Nanobody edits against a bacterial anti-sigma factor antagonist

The target is a bacterial anti-sigma factor antagonist: MDIRSAGDVKIPVIIPRVDAHTAKEVEAKLNDLVNGGSKRIVCDFSQNDYISSAGLRVFLQMLKIMQKSGGKIVLCSLKPQVKEVFDMAGFSQLFRIFDTEEDAVKEL

The starting nanobody is: QVQLVETGGGLVQPGGSLRLSCTASGFLIEFFDPTWYRQAPGKQRELVAVIDSIDGSTNYTDSVRGRFTISRDNTKNMVYLQMNSLKPEDTAVYYCNVDLIKSWGQGTQVTVSS

In silico complex, binder last:
Amino acid sequence: MDIRSAGDVKIPVIIPRVDAHTAKEVEAKLNDLVNGGSKRIVCDFSQNDYISSAGLRVFLQMLKIMQKSGGKIVLCSLKPQVKEVFDMAGFSQLFRIFDTEEDAVKEL
Amino acid sequence: QVQLVETGGGLVQPGGSLRLSCTASGFLIEFFDPTWYRQAPGKQRELVAVIDSIDGSTNYTDSVRGRFTISRDNTKNMVYLQMNSLKPEDTAVYYCNVDLIKSWGQGTQVTVSS
Repeated sequence: MDIRSAGDVKIPVIIPRVDAHTAKEVEAKLNDLVNGGSKRIVCDFSQNDYISSAGLRVFLQMLKIMQKSGGKIVLCSLKPQVKEVFDMAGFSQLFRIFDTEEDAVKEL
Repeated sequence: QVQLVETGGGLVQPGGSLRLSCTASGFLIEFFDPTWYRQAPGKQRELVAVIDSIDGSTNYTDSVRGRFTISRDNTKNMVYLQMNSLKPEDTAVYYCNVDLIKSWGQGTQVTVSS
């Protein structure tokens, strides 16, 4: 999973398929960012085609961690089918979701 | 739209039982920690029972431990509270909620009196 930077903003590029198998790897990489002191994270979903329940739990866990630490995590570039999954689970009211990485970075 | 609807309250004698239900819509409870709260007249809302959404473990406030049981049905998007051996001190409006959700339902009144 590639991670880009824009100043102090970390931009993990979410892998194309986040399922029960790959969700642990995504979780480990996001935890590494937080343990490394990152306070501003933009998750780039432009390459992501699929997310399972296990994947959704990873992002919810990260939201809780960032809220406790005073950091911020936002999402961008969700494809329509993935956005629908977030909407159905009720995550769209919890996360700030942006159309582009540029817009997301500006809000942090 | 997020909505929580509590039902199952009523008037019951001391030692009686009630089962409360909570229907959630607009989100899936399986991703959150289902919780029951209560508020007696003139008091602050207090936590009664909670389920950890990951491992399914439960915790209770001391005054209800052993008498109340929280449970959930993720397929129906519902949370329950089985209340046994009810006491007058359990009289309150009962609310369900989950972590991270800021909306509240109307609650359901439980009244325990002889």

The target's site is mostly helical, with hydrophobic Leu56, Leu60, Leu63, Ala89, Phe91 and Leu94 alongside positively charged Arg57 and Lys64. The nanobody meets it mainly through its CDR1 and CDR3 loops. Numbering is sequential along each chain, rather than by an antibody scheme.

All structures and binding outcomes here are computed predictions, not measurements. Every edit is to the nanobody, and each variant is compared with the parent, the best design so far.

Q: Would the variant with Phe31→Val and Asp99→Glu be preferred over the parent?

A: Yes, it is predicted to bind better. In CDR1, Val31 keeps the target's Leu56 and Phe91 but gives up Ser53, Arg57 and Ala89. In CDR3, the longer Glu99 retains the salt bridge to target Lys64 and adds packing against it and Leu60. The nanobody's Glu30 gains a hydrogen bond to target Ser53, and its Leu100 reaches target Leu63. Either edit could be responsible, and both carry forward.

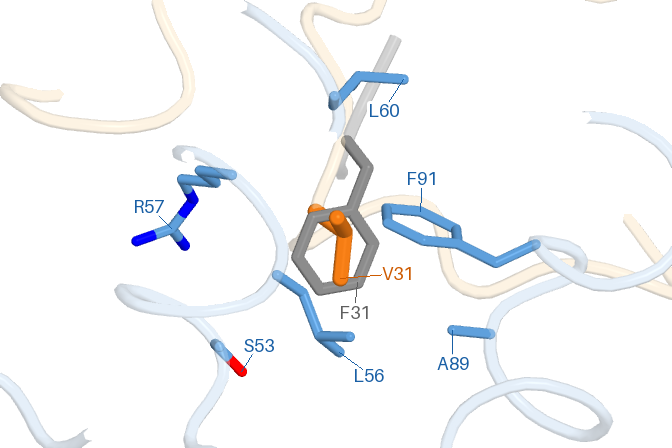
Phe31→Val near target Leu56 and Phe91, with the old side chain gray, the new one orange and target residues blue. Dashes in these pictures mark polar contacts in a single prediction; a bond that most other predictions lack is treated as absent in the text.

Q: What do Phe32→Gly and Ser53→Gly do to the interaction?

A: They are predicted to loosen it greatly, leaving no reliable docking. In the parent, Phe32 of CDR1 rests on the target's Leu60, Phe91 and Leu94, and the nanobody's own Ser53, in CDR2, hydrogen-bonds to target Arg57. Glycine can replace neither side chain, and leaving the hydrophobic patch uncovered is probably costly.

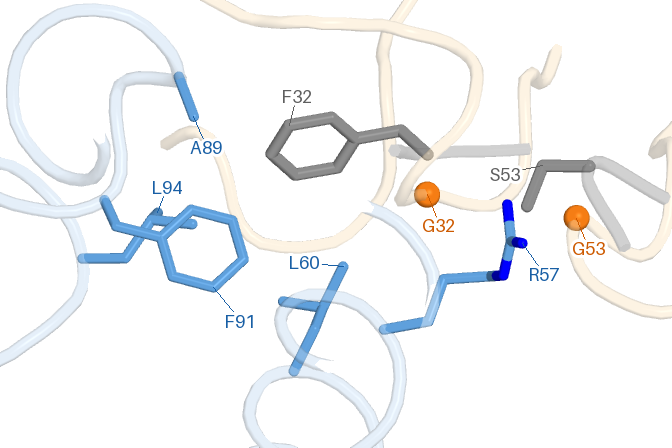
Phe32→Gly and Ser53→Gly near target Arg57, Leu60, Phe91 and Leu94.

Q: Should Phe32→Tyr and Leu100→Met go into affinity maturation?

A: They are optional; predicted binding is about the same. Tyr32 keeps the ring's contacts and adds a hydrogen bond to the backbone of target Ala89. Met100 covers the target's Leu60, Leu63, Lys64 and Leu94, as leucine does. However, the nanobody's Leu28 loses its backbone hydrogen bond with Ala89, and Glu99 its packing on Lys64, perhaps offsetting the gain. The parent stays.

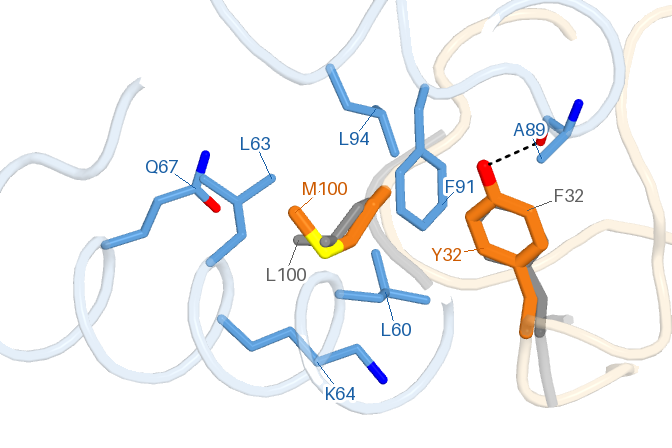
Phe32→Tyr and Leu100→Met near target Leu60, Leu63, Ala89 and Phe91.

Q: True or false: Gly26→Asp with Glu30→Asp would favor binding.

A: False; predicted binding is far worse, with no dependable complex. Both positions are in CDR1. The parent's Glu30 hydrogen-bonds to target Ser53 and, through a backbone bond, to Arg57; a shorter aspartate may not reach Ser53. Gly26 skims the target's Asp87 to Gly90 stretch, where Asp87 could repel a new negative charge.

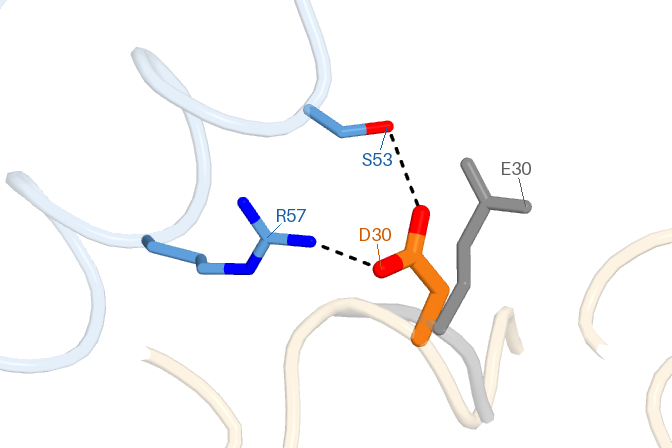
Glu30→Asp near target Ser53 and Arg57.

Q: Would the variant with Val31→Phe and Ile54→Glu be preferred?

A: No, the parent is predicted to bind better. Phe31 regains the target's Ser53 and Ala89, but the hydrogen bond from Glu30 to Ser53 disappears, along with some CDR3 packing. In CDR2, Ile54 lies against target Arg57, whereas Glu54 only grazes it and forms no salt bridge despite the opposite charges.

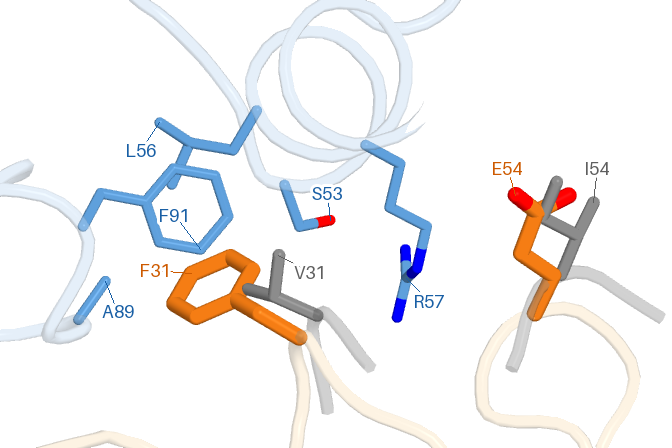
Val31→Phe and Ile54→Glu near target Ser53, Leu56, Arg57 and Phe91.

Q: What do Phe32→Leu and Leu100→Met do to the interaction?

A: They weaken it sharply in the prediction, and no convincing arrangement emerges. Met100 is tolerated alongside Tyr32, which points to Leu32 as the problem. Leucine is hydrophobic too, but the target's Leu60, Phe91 and Leu94 seem to need a broad aromatic ring.

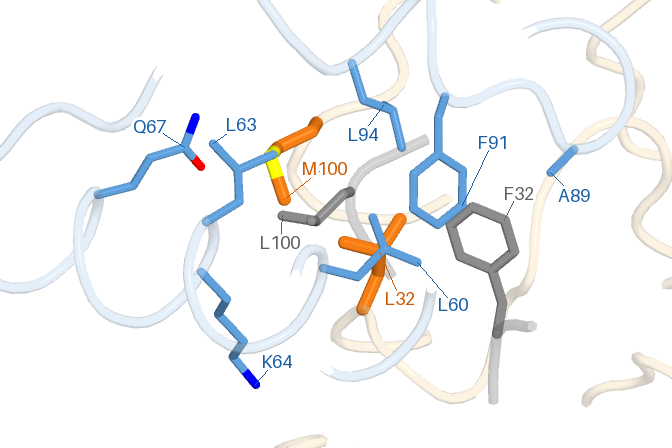
Phe32→Leu and Leu100→Met near target Leu60, Leu63, Phe91 and Leu94.

Q: Should Val31→Phe and Leu100→Val go into affinity maturation?

A: No; they are expected to undermine binding severely, and the nanobody's placement becomes uncertain. Other designs still dock with Phe31, so suspicion falls on Val100, which may be too short to span the target's Leu60, Leu63, Lys64 and Leu94.

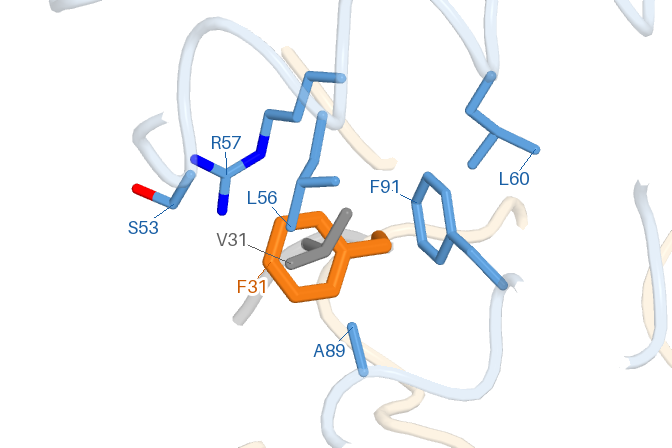
Val31→Phe near target Leu56 and Phe91.

Q: True or false: Gly26→Phe with Val31→Ile would favor binding.

A: False; modelled binding falls steeply, without a trustworthy docking. Phe26 puts a large ring where glycine runs close to target Met88 and Gly90, while Ile31 enlarges the side chain against target Leu56 and Phe91. Either could disturb CDR1, but the parent's contacts do not say which.

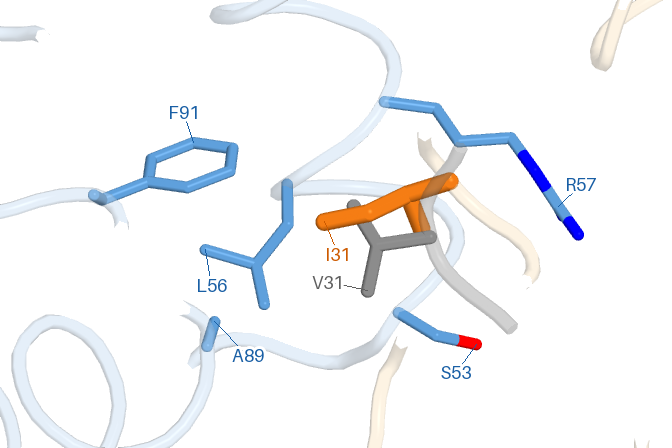
Val31→Ile near target Leu56 and Phe91.

Q: Would the variant with Leu28→Ala and Val31→Thr be preferred?

A: No, the parent is predicted to bind far better, and the variant finds no settled position. Leu28 in CDR1 packs against the target's Met88 and Ala89, and alanine removes most of that side chain. Threonine resembles valine in shape but brings a hydroxyl to target Leu56 and Phe91. Both edits plausibly cost hydrophobic contact.

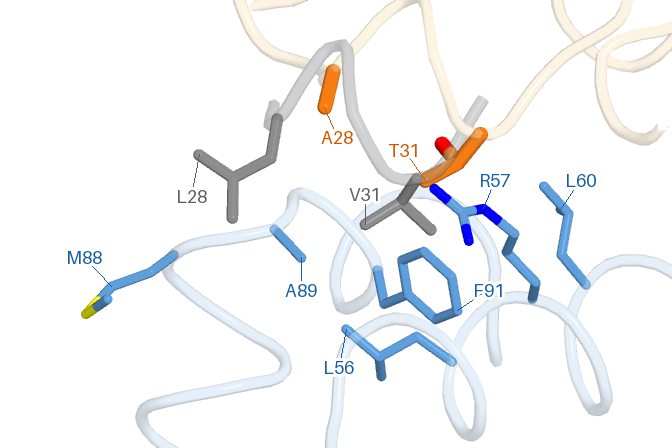
Leu28→Ala and Val31→Thr near target Leu56, Met88, Ala89 and Phe91.

Q: What do Val31→Ile and Phe32→Arg do to the interaction?

A: They are predicted to loosen it drastically, with no credible complex. Arg32 brings a charge to the target's Leu60, Phe91 and Leu94, a likely mismatch. Ile31 may contribute, since both variants containing it fare badly, but it is never tested alone.

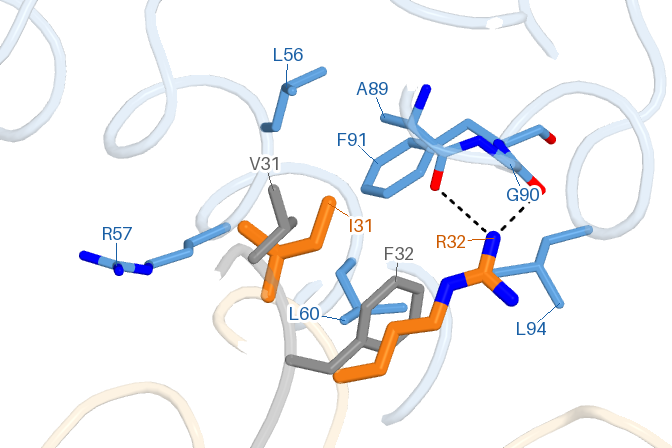
Val31→Ile and Phe32→Arg near target Leu56, Leu60, Phe91 and Leu94.

Q: Should Phe27→Leu and Phe32→Tyr go into affinity maturation?

A: Yes; together they boost predicted binding. Tyr32 again keeps its packing and hydrogen-bonds to the backbone of target Ala89, while Leu28 loses its own bond there. Leu27 in CDR1, like phenylalanine, only brushes the target's Met88, Ala89 and Gly90. New packing joins nanobody Glu30 to target Ser53, Val31 to Arg57, and Ile101 to Leu94, suggesting a closer overall fit. Tyr32 gives no net gain with Met100, so it cannot take sole credit. Both edits carry forward.

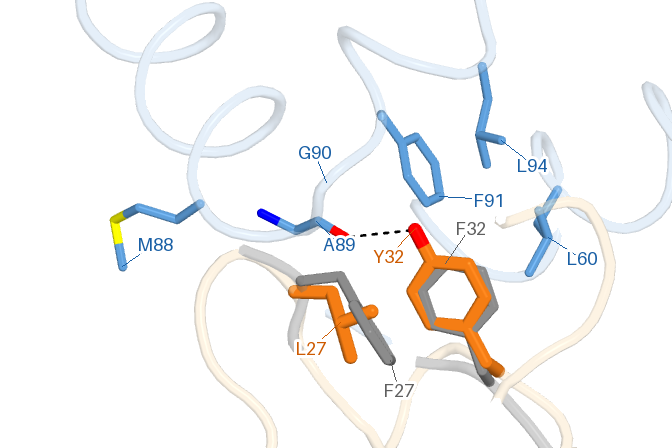
Phe27→Leu and Phe32→Tyr near target Met88, Ala89, Gly90 and Phe91.

Q: True or false: Val31→Phe with Glu99→Asp would favor binding.

A: False; restoring these starting residues makes predicted binding far worse. Phe31 trades target Arg57 for Ala89, and Asp99 keeps the salt bridge to target Lys64 but no longer packs against it. Although the nanobody's Leu28 and Leu100 gain some packing, Glu30 lets go of target Ser53 and Tyr32 of Leu60. The Ser53 hydrogen bond is also lost when Phe31 accompanies Glu54, hinting that the ring crowds Glu30.

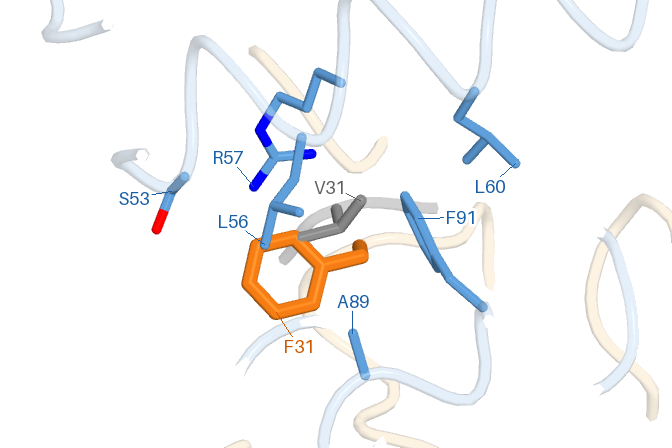
Val31→Phe near target Ser53, Leu56, Arg57 and Ala89.

Q: Would the variant with Ser53→Gln and Leu100→Trp be preferred?

A: No, the prediction favors the parent. The nanobody's Gln53 packs against target Arg57, which serine hardly reaches in this parent, and Trp100 adds the target's Leu60 and Gln67. Yet neighboring Glu99 and Ile101 lose their packing on target Lys64 and Leu94. The bulky indole may displace CDR3, though Gln53 could share the blame.

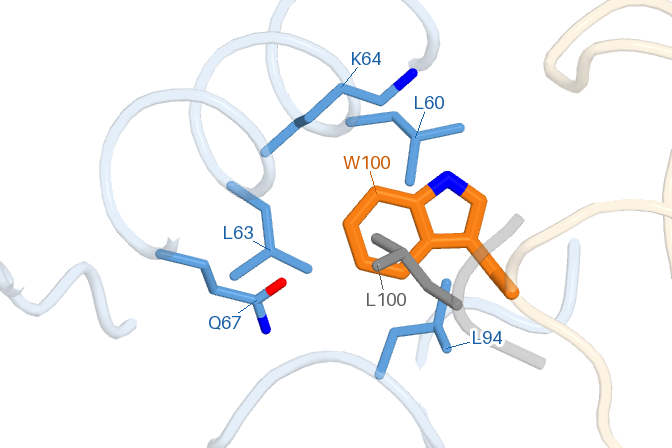
Leu100→Trp near target Leu60, Leu63, Lys64, Gln67 and Leu94.

Q: What do Gly26→Arg and Asp52→Asn do to the interaction?

A: They are predicted to tighten it. Arg26 keeps the backbone hydrogen bond that this parent's glycine makes with target Gly90 and adds packing on Met88. The nanobody's Leu28 recovers its backbone bond with target Ala89. Position 52 in CDR2 makes no lasting target contact with either residue, so Arg26 is the likelier contributor, although an indirect effect of Asn52 is possible. Both edits carry forward.

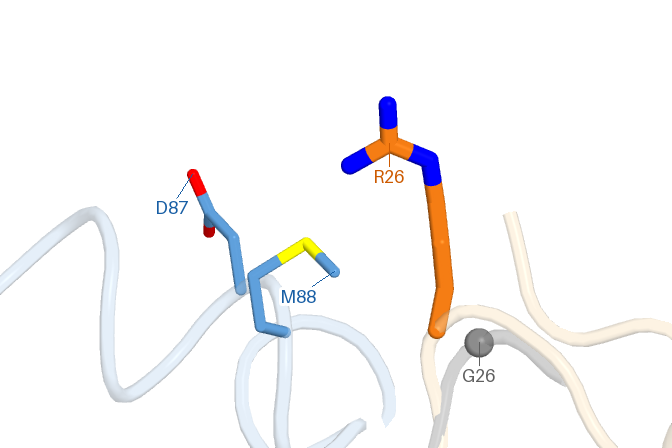
Gly26→Arg near target Asp87 and Met88.

Q: Should Tyr32→Asn and Glu99→Asn go into affinity maturation?

A: No; predicted binding suffers badly, and the docking becomes unreliable. Asn32 has no ring to lay on the target's Leu60, Phe91 and Leu94, and uncharged Asn99 cannot form a salt bridge with target Lys64. Either loss could explain the result.

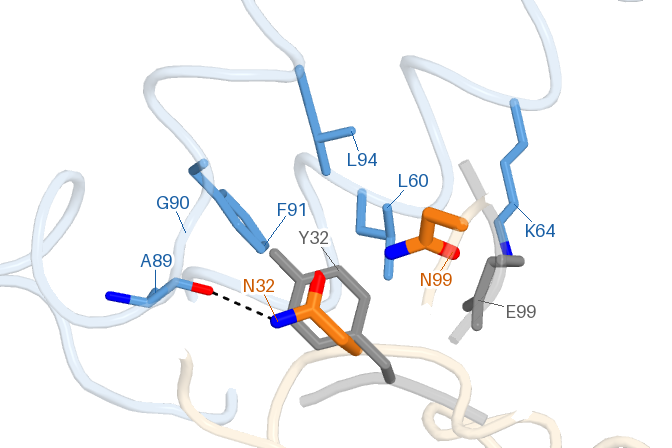
Tyr32→Asn and Glu99→Asn near target Leu60, Lys64, Phe91 and Leu94.

Q: True or false: Ile54→Leu with Lys102→Ser would favor binding.

A: False; predicted binding is essentially unaffected. Leu54 packs on target Arg57, which isoleucine only grazes in this parent. Ser102 in CDR3, like lysine, makes slight contact with target Gln93, while the nanobody's framework Val2 loses its packing there. These changes seem peripheral, and the parent stays.

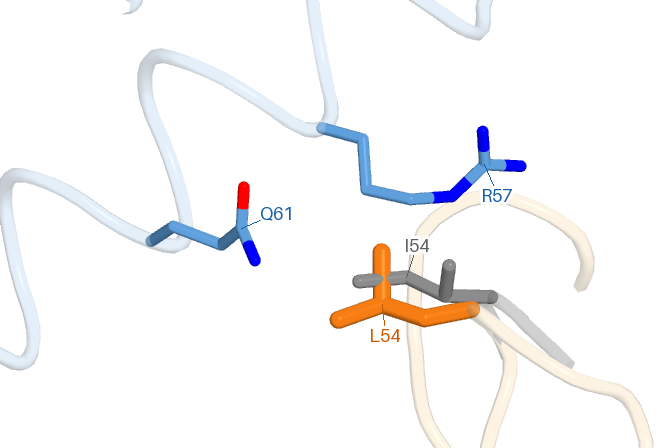
Ile54→Leu near target Arg57 and Gln61.

The best design combines Gly26→Arg, Phe27→Leu, Phe31→Val, Phe32→Tyr, Asp52→Asn and Asp99→Glu. It has a confidently modelled interface and is predicted to bind far better than the start.

Its sequence is: QVQLVETGGGLVQPGGSLRLSCTASRLLIEVYDPTWYRQAPGKQRELVAVINSIDGSTNYTDSVRGRFTISRDNTKNMVYLQMNSLKPEDTAVYYCNVELIKSWGQGTQVTVSS

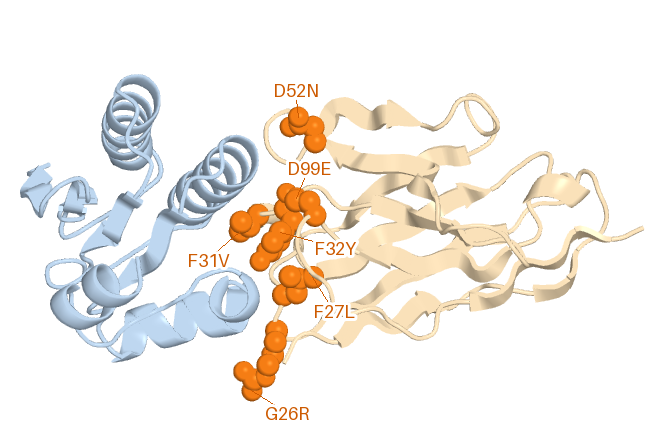
The final complex, with the target pale blue, the nanobody pale orange and side chains that differ from the start as orange spheres.

What does this target want from a binder? The predictions favor an interface carried by CDR1, with an aromatic ring at nanobody position 32 against target Leu60, Phe91 and Leu94; tyrosine also bonds to the Ala89 backbone. They favor compact, hydrophobic Val31 against target Leu56 and Phe91, and Glu30 within reach of target Ser53. Nanobody Arg26, Leu27 and Leu28 supply backbone hydrogen bonds to the target's Met88 to Gly90 stretch. In CDR3, the predictions favor Glu99 paired with target Lys64, and a medium-sized hydrophobic residue, leucine or methionine, at position 100.

They disfavor nonaromatic residues at 32, replacing Val31 or Glu99, and valine or tryptophan at 100. Aspartate at 26 or 30, phenylalanine at 26 and alanine at 28 also appear only in poorly predicted variants. Because every variant pairs two edits, these preferences are inferences, best supported at position 32.